# Substitutions in an antibody Fv designed against PduM

The target is the microcompartment protein PduM from Enterobacteriaceae.

Target sequence: MNGERLQHVIEEVISRLQQRAQSSATLSVRQLREANLRFLLCQYSTLRILQVDLPLLEQIARRDSSDNTAAIIHEALAWGACIQLSVQHQLLSALPVTRLARLPLAFCDERGQPVILHPARLLSYADVARLRGETLVLSRRCVVTALAHDAASSRHIQLITQE

Starting Fv, numbered sequentially along each chain: VH: QVQLVQSGAEVKKPGASVKVSCKAFGYTFTDYFTHWVRQAPGQGLEWVGWISPSRGGTNYAQKFQGRVTMTRDTSISTAYMELSRLRSDDTAVYYCARKGIRRKTFRYEEYWGQGTMVTVSS VL: DIQMTQSPSSVSASVGDRVTIACRASQSTITQVNWYQQRPGKAPQLLIYALTFRRSGVPSRFSGSGSGTDFTLTINSLQPEDFATYYCQQQVGGRRTFGGGTKLEIK

All structures and binding effects described here come from computation rather than measurement.

Variant 1. Carrying heavy Phe33 to Ser, heavy Thr58 to Ile and light Gly93 to Arg, the Fv was predicted to bind more weakly than the starting design, which remained the running best. Heavy Phe33, in CDR-H1, had rested against Gln18, Gln19 and Gln22 on a target helix. Heavy Thr58 and light Gly93 had only grazed target Arg16 and Tyr44, respectively. The variant could not be placed on the target with confidence. Serine cannot cover the surface that a phenyl ring does, which makes that substitution a plausible cause, but its effect was not separated from the other two.

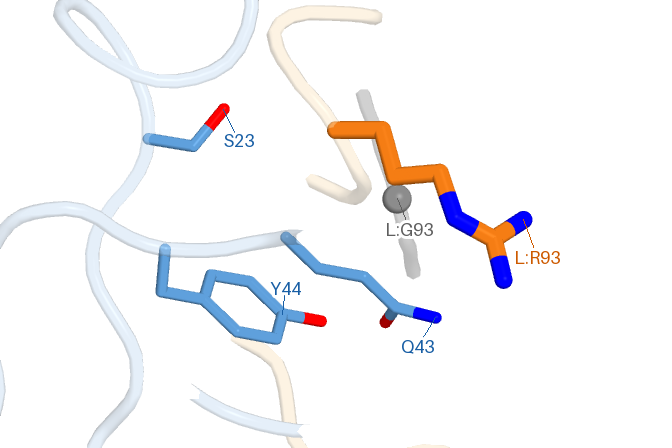
Light Gly93 to Arg near target Ser23, Gln43 and Tyr44, with the old side chain in gray, the new one in orange and target residues in blue. Each close-up shows one of several predicted models, with close polar atoms joined by dashes; a bond that most other predictions lack is treated as absent in the text.

Variant 2. Heavy Gly56 to Tyr with heavy Thr58 to Ser, both in CDR-H2, was modelled as an affinity-reducing change and was not kept. Heavy Gly56 had made no consistent target contact, and heavy Thr58 had only brushed target Arg16. No reliable pose emerged, and such sparse contacts do not explain the loss. Glycine can matter without touching anything, however, because it fits tight spaces and allows unusual backbone angles.

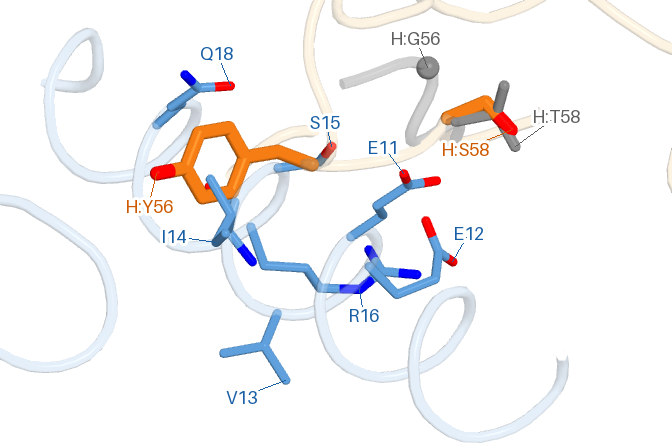
Heavy Gly56 to Tyr and Thr58 to Ser, overlaid on the earlier design's pose beside target Glu11, Ser15, Arg16 and Gln18.

Variant 3. Light Leu51 to His likely favored complex formation by a large margin, and this variant became the running best. In CDR-L2, the leucine had packed against Thr26 on a target strand, whereas the histidine reached both Thr26 and target Leu50. Nearby, light Thr52 gained a hydrogen bond to the backbone of target Glu110, and the backbones of light Arg54 and target Arg111 formed another. Heavy Ile101 also settled against target Thr46. A flat, polar ring may suit this partly polar surface better than a branched hydrocarbon, letting the whole loop seat more closely.

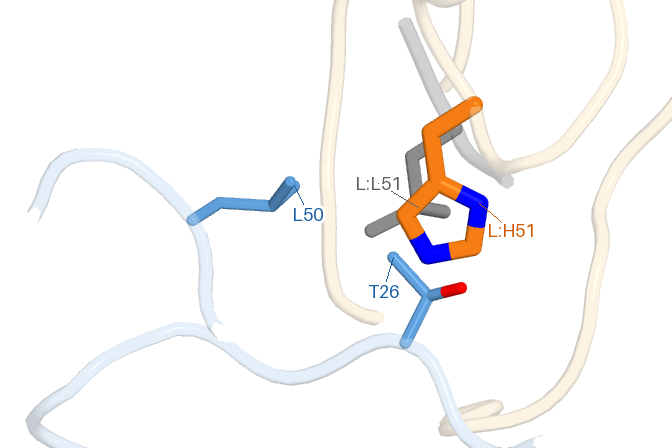
Light Leu51 to His with target Thr26 and Leu50.

Variant 4. With heavy Gly100 to Pro, the Fv was expected to be a far weaker binder than the running best, so the glycine stayed. This CDR-H3 residue had made only glancing contact with target Gln22, and the proline variant had no dependable pose. Losing so small a contact would hardly account for the result. Because proline restricts the backbone and removes its amide hydrogen, a reasonable inference is that it disturbed the shape of the loop.

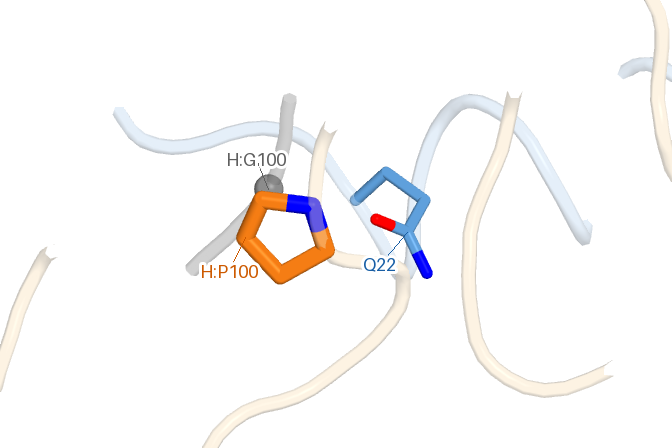
Heavy Gly100 to Pro, superimposed on the earlier design's pose near target Gln22.

Variant 5. Light Gln32 to Asp with light Phe53 to Met was computed to enhance affinity, and both were carried forward. In CDR-L1, light Gln32 had hydrogen-bonded to target Ser24 and Arg48. The aspartate kept the Ser24 bond, formed a salt bridge with Arg48, packed against target Ala25 and bonded to both the side chain and backbone of target Thr26. Backbone hydrogen bonds also appeared from light Ile30 to target Tyr44 and from light Thr31 to target Thr26. Light Phe53 had covered target Arg48, Leu50, Cys108, Arg111 and Gly112, of which the methionine retained only Cys108 and Gly112. The richer polar network suggests that a short carboxylate suits this site, although neither substitution was tested alone.

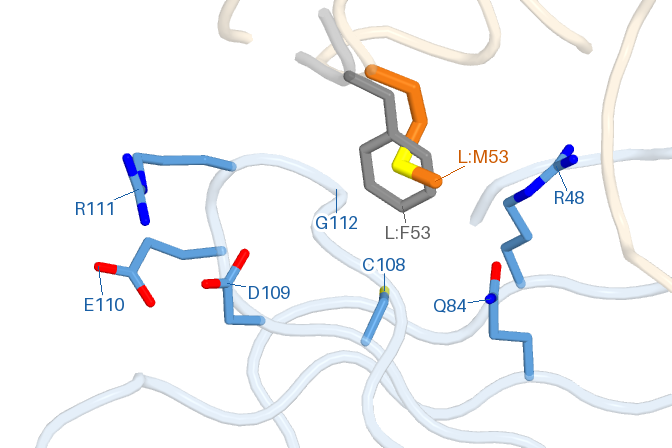
Light Phe53 to Met among target Arg48, Gln84, Cys108, Arg111 and Gly112.

Variant 6. Heavy Gly57 to Val left predicted complex formation about the same, and the running best was unchanged. This CDR-H2 glycine had no persistent target contact in the running best, while the valine lay against target Glu11 and Ser15. Heavy Arg55 gained packing against Glu11 too, but heavy Trp50 lost its contact with target Gln19. The gains and the loss may have cancelled, a reminder to look beyond the substituted residue.

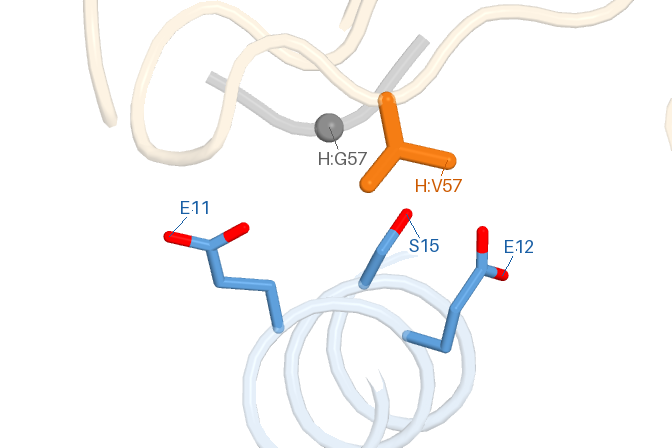
Heavy Gly57 to Val beside target Glu11, Glu12 and Ser15.

Variant 7. Carrying heavy Arg107 to Tyr, light Asp32 to Tyr and light Val92 to Met, the Fv was predicted to bind far more weakly than the running best and was set aside. Heavy Arg107 had lacked a stable contact, and light Val92 had barely reached target Tyr44. Light Asp32, by contrast, had engaged target Ser24, Ala25, Thr26 and Arg48. No convincing complex was found. A bulky, neutral tyrosine could not preserve the salt bridge and might crowd the strand, so it is the natural suspect, though the other substitutions may have contributed.

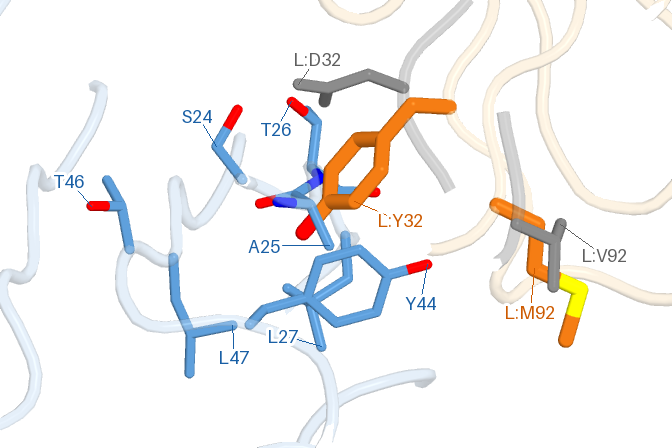
Light Asp32 to Tyr and Val92 to Met, overlaid on the earlier design's pose with target Ser24, Ala25, Thr26 and Tyr44.

Variant 8. Light Ile30 to Asp was a strongly affinity-reducing change in the prediction and was dropped. The CDR-L1 isoleucine had nestled against target Ala25, Leu27 and Leu40, while its backbone hydrogen-bonded to target Tyr44. The aspartate variant gave no trustworthy pose. A carboxylate on this hydrophobic patch would presumably have to shed water without finding a compensating charge. Light Asp32, only two positions away, had target Arg48 as its partner.

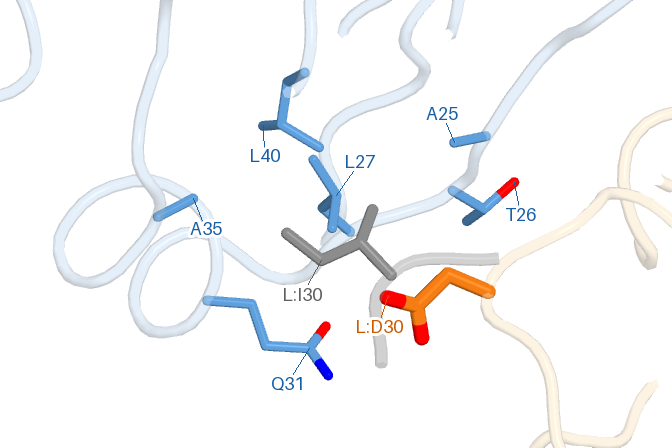
Light Ile30 to Asp near target Ala25, Leu27 and Leu40.

Variant 9. Light Asp32 to His was predicted to disfavor complex formation greatly, and the aspartate was retained. It had supplied hydrogen bonds to target Ser24 and Thr26 and the salt bridge to target Arg48; with histidine, the binding mode became uncertain. This single substitution showed that the position was sensitive in its own right. Lost charge is probably only part of the reason, since neutral glutamine had been accommodated earlier. A rigid ring, whether histidine or tyrosine, may also fit poorly among these partners.

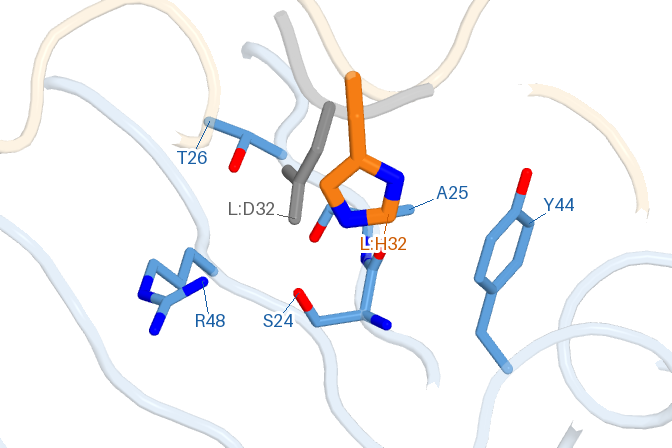
Light Asp32 to His, superimposed on the earlier design's pose with target Ser24, Thr26 and Arg48.

Variant 10. With light Arg54 to Leu, the Fv was expected to bind more strongly, and it became the running best. The CDR-L2 arginine had placed its positive charge close to that of target Arg111. The leucine packed against Arg111 and made a backbone-to-backbone hydrogen bond with it, and the backbone of light Ser60, in the framework, gained a bond to the same residue. The benefit plausibly came from removing repulsion while offering a nonpolar surface to the target's long side chain.

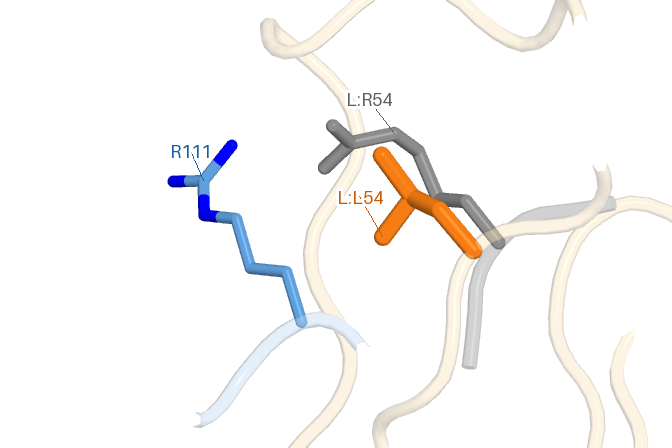
Light Arg54 to Leu next to target Arg111.

Variant 11. Heavy Pro53 to Met, heavy Lys99 to Gln and light Gln91 to Leu together made an affinity-enhancing change in the model, and all three entered the running best. Heavy position 53 had no lasting target contact before or after, and heavy position 99 only skimmed target Gln22 in either form. Light Leu91 acquired a marginal contact with target Tyr44 that the glutamine had lacked. Elsewhere, the backbone of heavy Thr58 gained a hydrogen bond to target Arg16, while heavy Ile101 lost its packing against target Thr46. These small shifts neither explain the gain clearly nor single out a substitution.

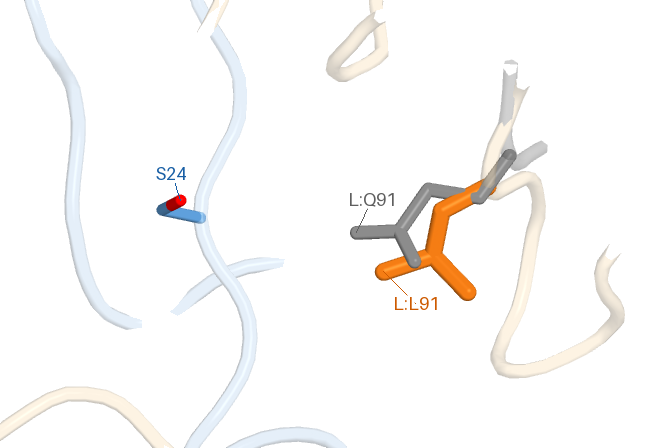
Light Gln91 to Leu with target Ser24.

Variant 12. Heavy Phe33 to Tyr, heavy Ser52 to Asn and light His51 to Asp were computed to disfavor complex formation severely, and none was kept. Heavy Phe33 had packed against target Gln18 and Gln19, and heavy Ser52 had hydrogen-bonded to Gln18. Light His51 had lain against target Thr26 and Leu50 and bonded to the Thr26 backbone. The variant could not be positioned reliably. The larger heavy-chain residues may have crowded the helix, or the aspartate may have failed to replace the histidine's packing; this variant cannot distinguish those possibilities.

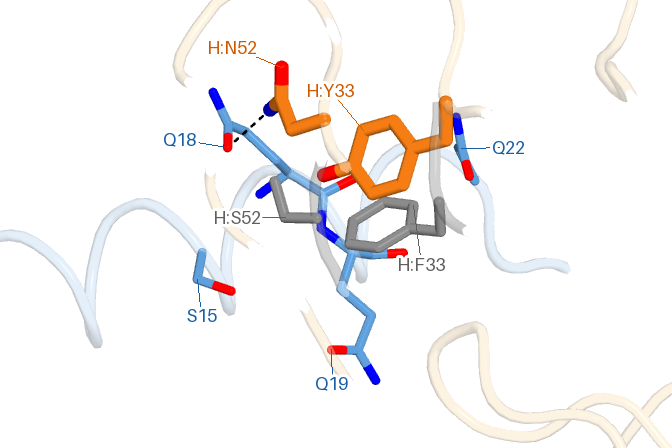
Heavy Phe33 to Tyr and Ser52 to Asn beside target Ser15, Gln18, Gln19 and Gln22.

Variant 13. Carrying heavy Arg55 to Lys, the Fv was predicted to bind about as well as the running best, which stayed in place. The CDR-H2 arginine had formed a salt bridge with target Glu11 and packed against target Ile14 and Gln18. The lysine kept only the Ile14 contact. This suggests that the bridge added little, as often happens when water competes for both charges.

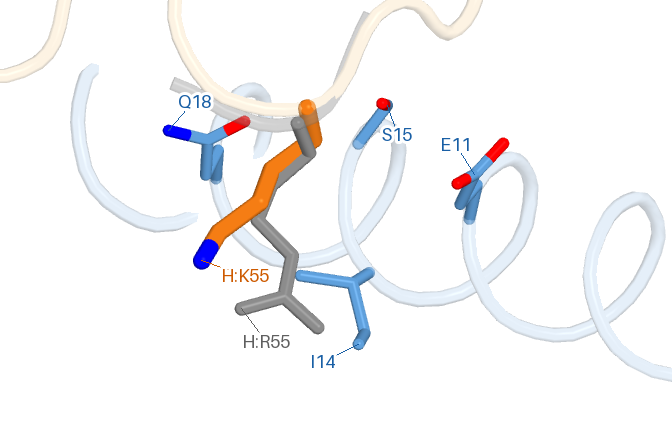
Heavy Arg55 to Lys near target Glu11, Ile14 and Gln18.

Variant 14. Heavy Phe33 to Trp was modelled as a large reduction in affinity and was not adopted. The phenylalanine had contacted target Gln18 and Gln19, but the tryptophan lay against target Gln22 instead. Heavy Trp50 lost its packing against target Ser15, heavy Ser54 its hydrogen bond to target Gln18, and heavy Arg55 its salt bridge to target Glu11. Light Ile30 gained contact with target Ala25, evidently too little to compensate. The larger indole probably displaced the neighboring CDR-H2 from the helix.

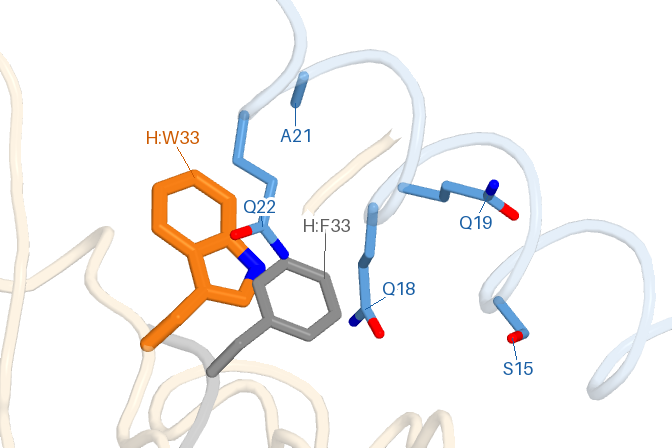
Heavy Phe33 to Trp with target Ser15, Gln18, Gln19 and Gln22.

The best design overall was variant 11, predicted to bind far better than the start. It carried heavy Pro53 to Met and Lys99 to Gln, together with light Gln32 to Asp, Leu51 to His, Phe53 to Met, Arg54 to Leu and Gln91 to Leu.

Final sequence: VH: QVQLVQSGAEVKKPGASVKVSCKAFGYTFTDYFTHWVRQAPGQGLEWVGWISMSRGGTNYAQKFQGRVTMTRDTSISTAYMELSRLRSDDTAVYYCARQGIRRKTFRYEEYWGQGTMVTVSS VL: DIQMTQSPSSVSASVGDRVTIACRASQSTITDVNWYQQRPGKAPQLLIYAHTMLRSGVPSRFSGSGSGTDFTLTINSLQPEDFATYYCQQLVGGRRTFGGGTKLEIK

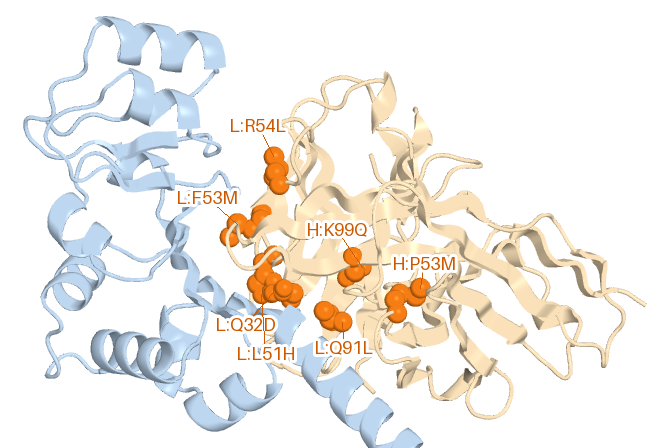
The whole final complex, with the target in pale blue, the Fv in pale orange and side chains that differ from the start as orange spheres.

Against PduM, the predictions favor a light chain that matches the chemistry around the target strand from Ser24 to Leu27. That means a hydrophobic residue at light 30 for target Leu27 and Leu40, aspartate at light 32 for target Ser24, Thr26 and Arg48, and histidine at light 51 for target Thr26 and Leu50. Beside target Arg111, they favor a neutral, nonpolar residue such as leucine at light 54, with light Met53 packing alongside.

On the heavy chain, they favor keeping phenylalanine at 33 against target Gln18 and Gln19, supported by heavy Trp50 and the small hydroxyl side chains of heavy Ser52 and Ser54. Heavy Phe106 covered target Thr46, Cys82, Gln84 and Ala106 in both the starting and final models, but was never varied. Heavy 55 tolerated lysine and heavy 57 tolerated valine, with no predicted gain. The predictions argue against a negative charge at light 30, a ring at light 32, a positive charge at light 54, tryptophan at heavy 33 and proline in place of heavy Gly100.